# Side-chain swaps in a minibinder for a Sigma-70-like protein

The target was a Sigma-70-like protein from Actinomycetota, possibly a single domain of it.

Target sequence: MLPPELTPASQIALTLRAVGGLTTAEIARAFLVPEATMAQRISRARQKIRASGARFTVPSDMNPVLHVLYLIFNEGYTASSGPSLHRAELAREAIRLTRIVHALLPSDGEVAGLLALMLLTDARRPARTRADGSLVPLAEQDRSLWDRALVDEGLALVRWALQHTRVGVYQVQAAIAAVHAEAGTAGQTD

Starting binder sequence: SYEENRKELAEAIFPILDEMGIDEEDAEKVTDLILKMVKMIVDEDDDSEKFAEIYKEAKDIIDSA

The predicted pose of the binder on its target:
Amino acid sequence: MLPPELTPASQIALTLRAVGGLTTAEIARAFLVPEATMAQRISRARQKIRASGARFTVPSDMNPVLHVLYLIFNEGYTASSGPSLHRAELAREAIRLTRIVHALLPSDGEVAGLLALMLLTDARRPARTRADGSLVPLAEQDRSLWDRALVDEGLALVRWALQHTRVGVYQVQAAIAAVHAEAGTAGQTD
Amino acid sequence: SYEENRKELAEAIFPILDEMGIDEEDAEKVTDLILKMVKMIVDEDDDSEKFAEIYKEAKDIIDSA
Repeated sequence: MLPPELTPASQIALTLRAVGGLTTAEIARAFLVPEATMAQRISRARQKIRASGARFTVPSDMNPVLHVLYLIFNEGYTASSGPSLHRAELAREAIRLTRIVHALLPSDGEVAGLLALMLLTDARRPARTRADGSLVPLAEQDRSLWDRALVDEGLALVRWALQHTRVGVYQVQAAIAAVHAEAGTAGQTD
Repeated sequence: SYEENRKELAEAIFPILDEMGIDEEDAEKVTDLILKMVKMIVDEDDDSEKFAEIYKEAKDIIDSA
């Protein structure tokens, strides 16, 4: 049970801070609010927890948490200008957090679907930029550069989720990404 | 099971294709082709030539829209 005084947004922010070690700036960007606003939300949420004596627990409705994780990932993955190390770390941190959530909820199909979607998308990272930093359109990407370990893990998660759980929105998106990833390997020899 | 999820997956894929500007008849066909490929992934069907043929057919329809 979650502390009754915390809004869903505050619960998500504290979960991301406590479990994932994300900075206030990173969380603020994911929520599309100014950093000062997020800092105030986090500070108020911490005060309520201390005053109530309640322990912070994982929310029973995971949809808002998954949505925030996806927004964090998208911010890190789609950034093509500015400090690329900062953006790549944000996407990898979203994956790490989602792995933690998956470990806590291993039978949740939408958690598995989101993790799969992140892995299948991030597998393309080595093929997205040329040596000069310019972007490579998806159709022109050298698929042999895709991280095969990430592709294989993502495919396994999609397969498991579709076989054992009721399909949801992240599983749908992951299935489409899986089809695209498999098309890149069609006809290749092992 | 995947068969239990197939209809819901189709209903979720179709609007994505519709937003891409693909007409109703072509969107239904592409949805079916995607579902065939997803089933191959779920079943671990390693027939890469069959997969590539289905993928090319779906891509050709999408590209012509």

All structures and binding changes described here were predicted by computation, and none was observed in an experiment.

## Helices 1 and 2 and the loop at position 44

The first mutant, I41K, put a positive charge in place of a hydrophobic side chain in the binder's helix 2. The starting design, which served as the reference, had no reliable placement on the target, so Ile41 had no identifiable partners. The mutant underperformed in silico. It could not be placed reliably either, leaving no contacts to explain the result.

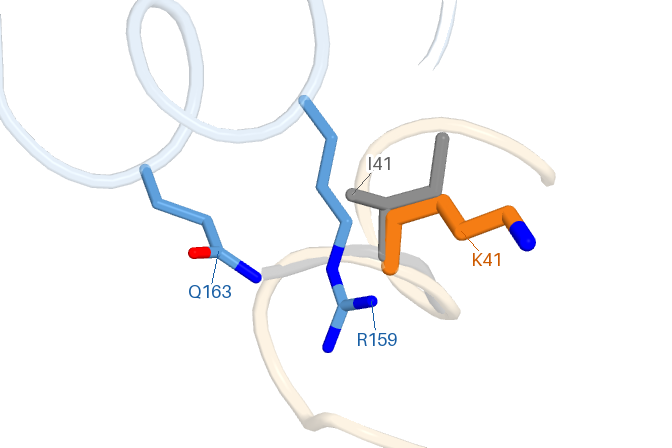
I41K near target Arg159 and Gln163, with the old binder overlaid on the new pose; in close-ups the old side chain is gray, the new one orange and target residues blue. The close-ups each come from a single predicted structure, whose polar contacts are dashed; only those that persist from model to model count as bonds in the text.

I16Y in helix 1 and V38Y in helix 2 together replaced two branched aliphatic residues, neither with known target contacts, by larger aromatic ones. In silico, the pair underperformed the reference. The binding mode remained uncertain, and the effects of the two tyrosines could not be separated.

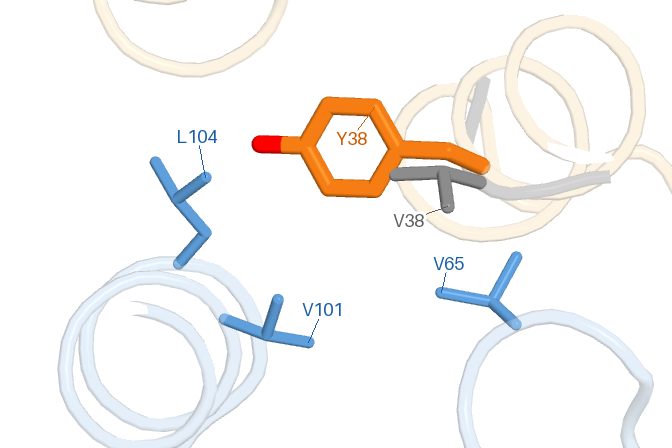
V38Y with target Val65, Val101 and Leu104, the old binder overlaid on the new pose.

Another mutant combined I41W with E44Y, in the loop after helix 2, where Glu44 likewise had no assignable partner. It underperformed in silico. Aromatic rings offer broad surfaces for burial, but these two produced no convincing complex.

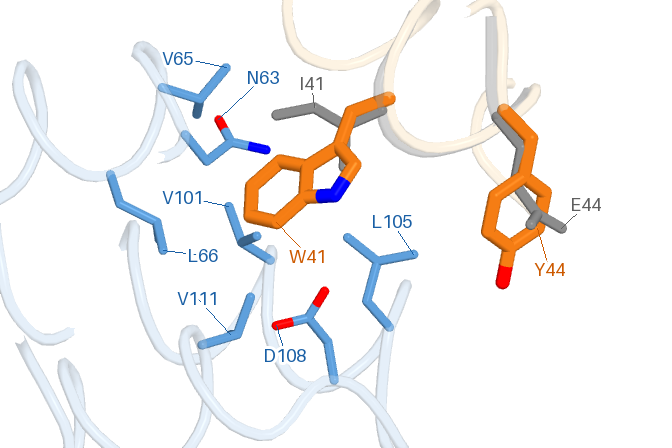
I41W and E44Y near target Val65, Leu66, Val101 and Leu105, the old binder overlaid on the new pose.

E44G alone removed that glutamate's side chain, and with it a negative charge. The result was a design that underperformed in silico. Glycine generally loosens a loop, but with the binder's position still unresolved, no cause could be identified.

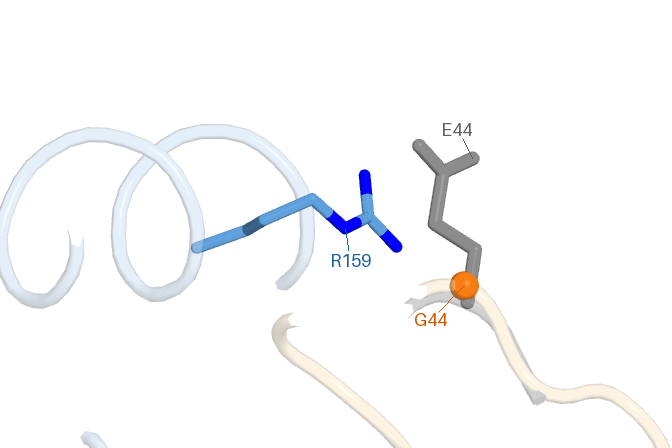
E44G with target Arg159.

## The N-terminus and helices 1 and 2

S1Q lengthened the binder's first residue, while L9Y introduced a ring into helix 1. Neither Ser1 nor Leu9 had established contacts. This mutant underperformed in silico and found no dependable orientation on the target, so the starting design remained the reference.

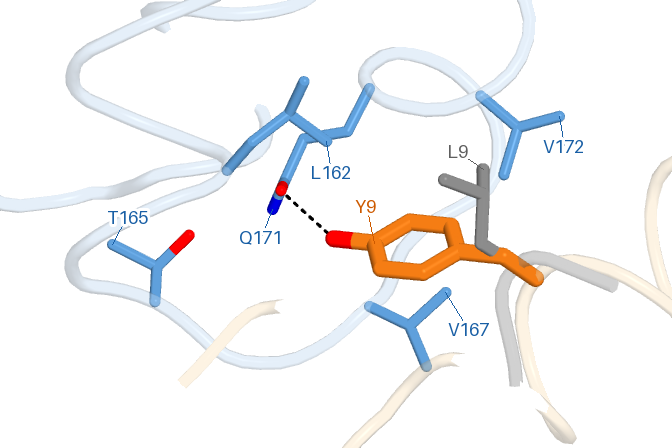
L9Y among target Leu162, Thr165, Val167, Gln171 and Val172.

Y2F and A12G trimmed two helix 1 residues with no known partners, taking a hydroxyl from Tyr2 and a methyl from Ala12. The mutant outperformed the reference in silico by a wide margin and replaced it. A well-defined complex now appeared. Phe2 lay against the target's Leu162 and shared a backbone-to-backbone hydrogen bond with it, while Gly12 just grazed the target's Val172. A less polar ring may have suited the leucine, or glycine may have let the helix approach more closely, but neither swap was tested alone.

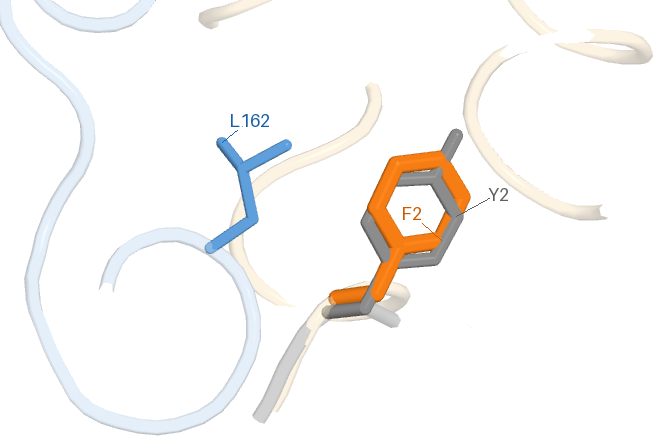
Y2F with target Leu162.

L9Y was then tried on this new reference, together with V42M in helix 2. Leu9 had rested against the target's Val172, and Val42 against its Leu162 and Gln163. The mutant underperformed severely in silico, and the defined binding mode was lost. Both replacements were longer than the originals, so either could have crowded a closely fitted surface.

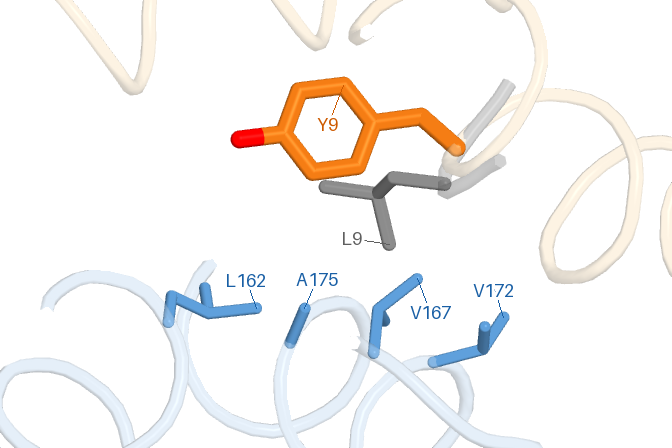
L9Y with target Leu162, Val167, Val172 and Ala175, the mutant overlaid on the reference pose.

L9I and G12S made smaller changes to two binder residues facing the target's Val172, which Leu9 contacted fully and Gly12 only marginally. Together they underperformed in silico. Ile9 touched the target's Val167 instead, and Ser12 took up contact with Val172. Branching nearer the backbone may have spoiled the fit at position 9, or the serine hydroxyl may have been ill suited to a nonpolar neighbor.

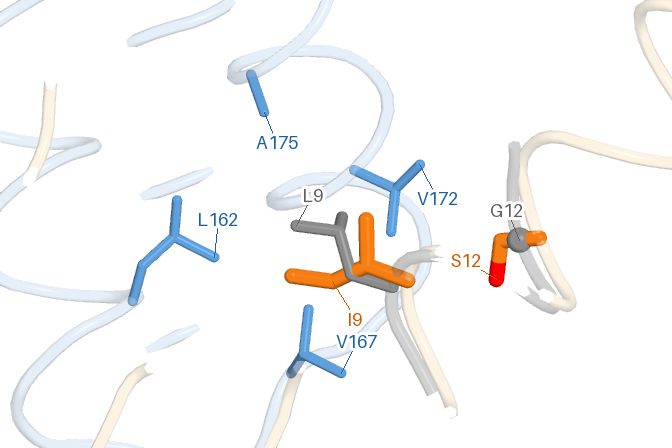
L9I and G12S with target Leu162, Val167, Val172 and Ala175.

## Helices 1 and 3

G12E and F51E placed acids at two distant binder sites. Gly12 had skimmed the target's Val172, and Phe51 in helix 3 had covered its Val179, Glu182 and Ala183. In silico the mutant fell far short of the reference, and it no longer docked convincingly. Burying a carboxylate against nonpolar groups is costly, and Glu51 could also have been repelled by Glu182, although either swap might have sufficed.

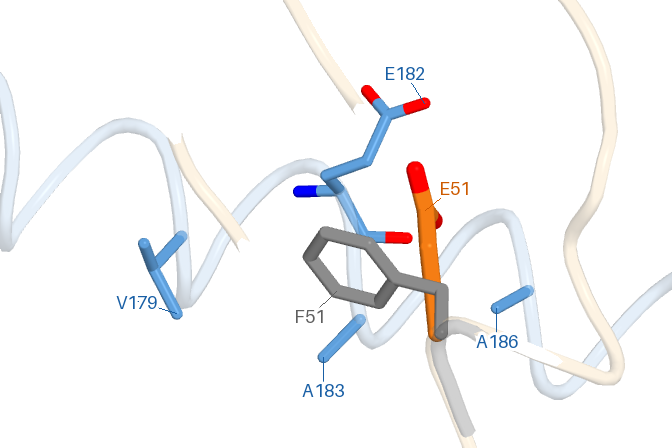
F51E with target Val179, Glu182, Ala183 and Ala186, the mutant overlaid on the reference pose.

E8K reversed a charge in helix 1, and the accompanying F51M exchanged the same phenylalanine for a flexible hydrophobic chain. Glu8 had formed a salt bridge with the target's Arg166 and leaned against its Val167. This combination underperformed in silico. Lys8 kept the Val167 contact but brought positive charge close to Arg166. Met51 still reached the target's Glu182 and Ala183, though no longer Val179. Repulsion and poorer hydrophobic coverage were both plausible causes.

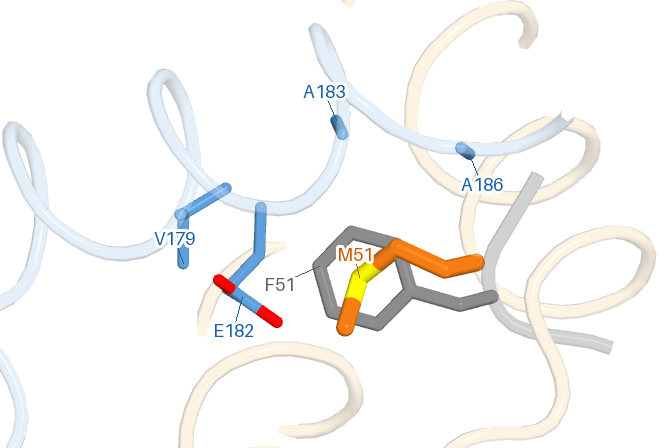
F51M with target Val179, Glu182, Ala183 and Ala186.

S48K lengthened a helix 3 residue that had made only glancing contact with the target's Ala186. The mutant outperformed in silico and became the reference. Lys48 lay against Ala186 without forming a salt bridge, so the gain probably came from the hydrocarbon part of its side chain, which can cover a methyl group while leaving the charged tip in water.

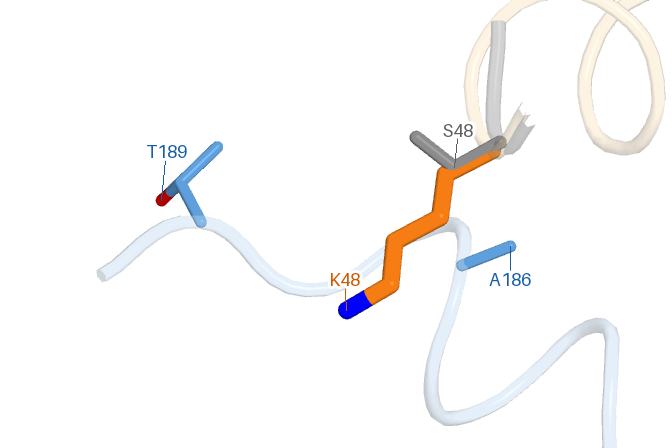
S48K with target Ala186 and Thr189.

## Side chains along all three helices

N5R altered a helix 1 asparagine that had hydrogen-bonded to the target backbone at Leu162, Thr165 and Val167, and also nestled against Val167. The arginine mutant underperformed in silico. Arg5 stretched along the target's Thr165, Arg166 and Val167 but retained only the hydrogen bond to Thr165. The binder's Glu8 gained a bond to the Val167 backbone, while its Val38 lost touch with the target's Ala175. A compact amide apparently matched this turn of the target better than a long, charged chain.

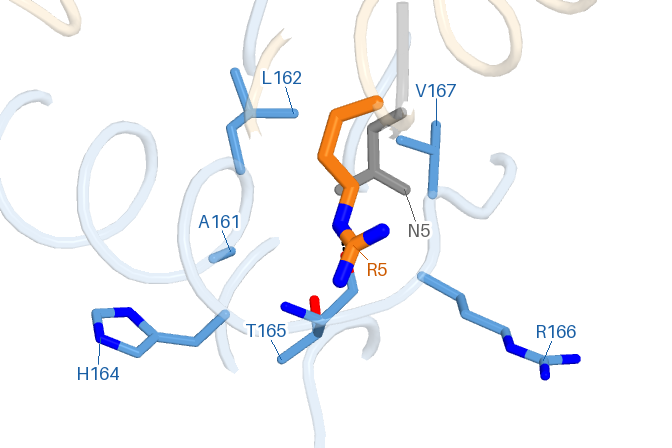
N5R with target Leu162, Thr165, Arg166 and Val167.

I34Y enlarged a helix 2 residue that had scarcely reached the target's Val179. It outperformed in silico and was carried forward alongside Y2F, A12G and S48K. The Tyr34 ring settled against the target's Ile176 and Val179, and the residue hydrogen-bonded to its His180, a bond that the binder's Tyr55 gave up. The binder's Ile13 also gained contact with Ile176, and its Ile41 made a backbone hydrogen bond to the target's Arg159. Tyrosine probably filled underused hydrophobic space while offering the histidine a polar partner.

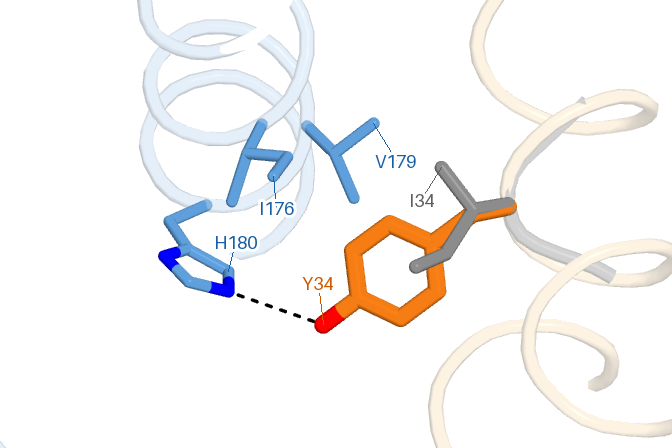
I34Y with target Ile176, Val179 and His180.

A52L added bulk in helix 3, where Ala52 had no persistent contact with the target. The mutant underperformed badly in silico, and its placement became unreliable. The contacts did not explain this, although leucine might have crowded the approach to the target or disturbed the binder's own helices.

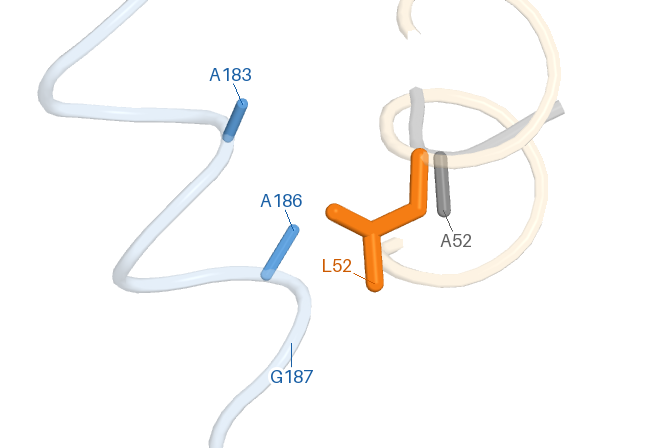
A52L with target Ala183, Ala186 and Gly187, the mutant overlaid on the reference pose.

V38I added one carbon to a helix 2 residue that sat against the target's Ala175. In silico, mutant and reference performed about equally, and valine was kept. Ile38 reached the target's Val179 as well as Ala175, but the binder already covered Val179 with several residues, perhaps leaving little to gain.

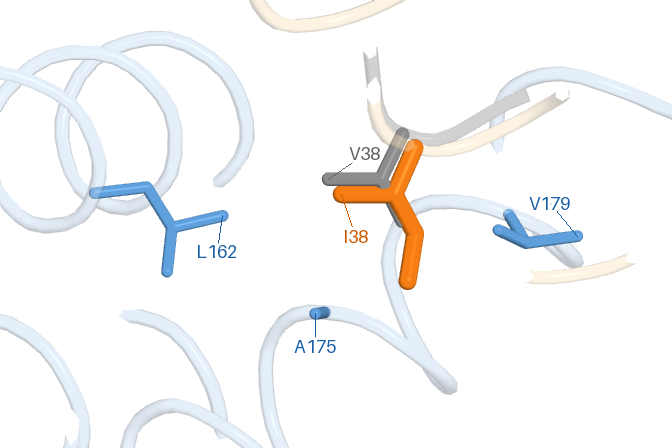
V38I with target Leu162, Ala175 and Val179.

E53K reversed the charge of a helix 3 glutamate that had no regular partner on the target. The swap made no appreciable difference in silico and was not adopted. Lys53 also stayed clear of the target, as would be expected of a position facing solvent.

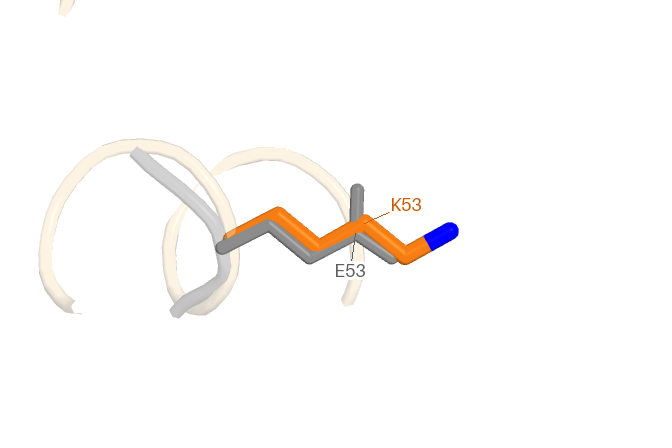
E53K, with no target residue close enough to be drawn.

E8T shortened and neutralized the helix 1 glutamate that paired with the target's Arg166 and touched its Val167. This mutant roughly matched the reference in silico, so Glu8 stayed. Thr8 preserved the Val167 contact without the salt bridge. The ion pair therefore seemed dispensable, as those exposed to water often are, though this did not show that the earlier lysine had been harmless.

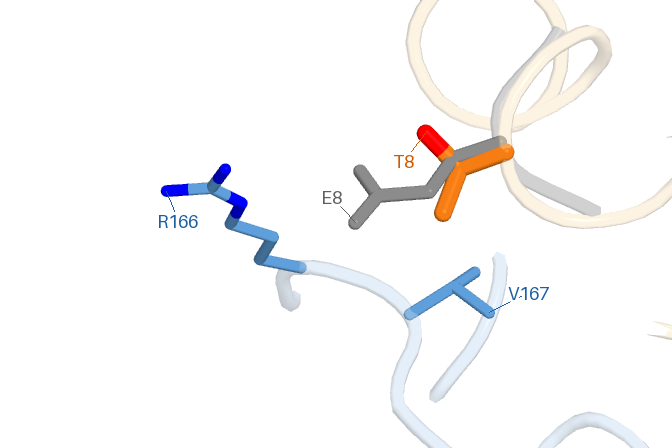
E8T with target Arg166 and Val167.

M37Y substituted a rigid ring for a flexible helix 2 side chain that had lain against the target's Val179. The design underperformed heavily in silico. Tyr37 contacted the target's Val179, Glu182 and Ala183 and hydrogen-bonded to the Ala183 backbone. However, the binder's Phe51 lost its contacts with Val179 and Ala183, and its Lys48 no longer met Ala186. The ring seemed to have displaced helix 3 from a surface it already covered well.

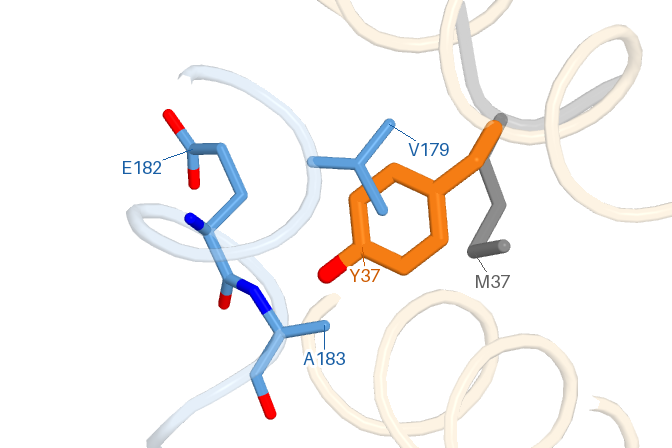
M37Y with target Val179, Glu182 and Ala183.

## The assembled interface

The best design carried Y2F, A12G, I34Y and S48K. It far outperformed the starting binder in silico and had a confidently predicted interface.

Final binder sequence: SFEENRKELAEGIFPILDEMGIDEEDAEKVTDLYLKMVKMIVDEDDDKEKFAEIYKEAKDIIDSA

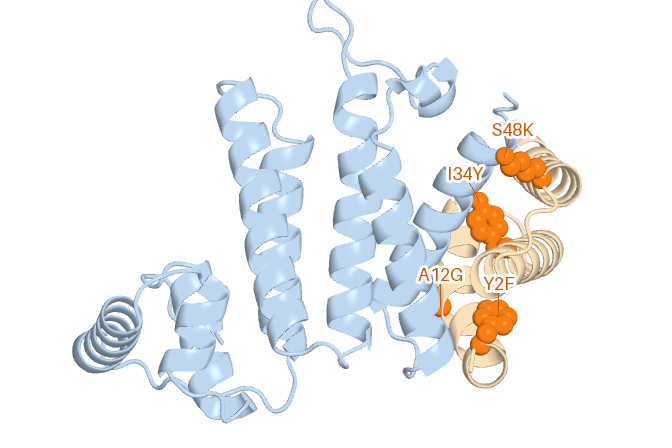
The whole final complex, with the target pale blue, the binder pale orange and side chains that differ from the start shown as orange spheres.

The predictions favored a binder that covered two neighboring target helices and gripped the turn between them. At the target's Leu162–Val167 stretch, binder Ser1 and Phe2 supplied backbone hydrogen bonds, and Asn5 provided a small amide that bonded to three residues. Position 8 accepted either glutamate or threonine beside the target's Val167.

The center was largely nonpolar and favored aliphatic binder side chains: Leu9 at the target's Val172, Ile13 at Ile176, Met37 at Val179, valine or isoleucine at position 38 against Ala175, and Ile41 and Val42 spanning the two helices. Binder Tyr34, Phe51 and Tyr55 enclosed the target's Val179, with Tyr34 also bonding to His180, and the long chain of Lys48 extended coverage to Ala186. Glycine at position 12 belonged to the favored design, though its contribution was never isolated.

The predictions argued against arginine at binder position 5, tyrosine at 37 and leucine at 52. Less certainly, because the swaps came in pairs, they discouraged reshaping Leu9 or Val42, enlarging Gly12, replacing Phe51 or putting a positive charge beside the target's Arg166. Added bulk improved predicted binding at positions 34 and 48, where an existing side chain had only just reached the target and a longer one could complete the contact.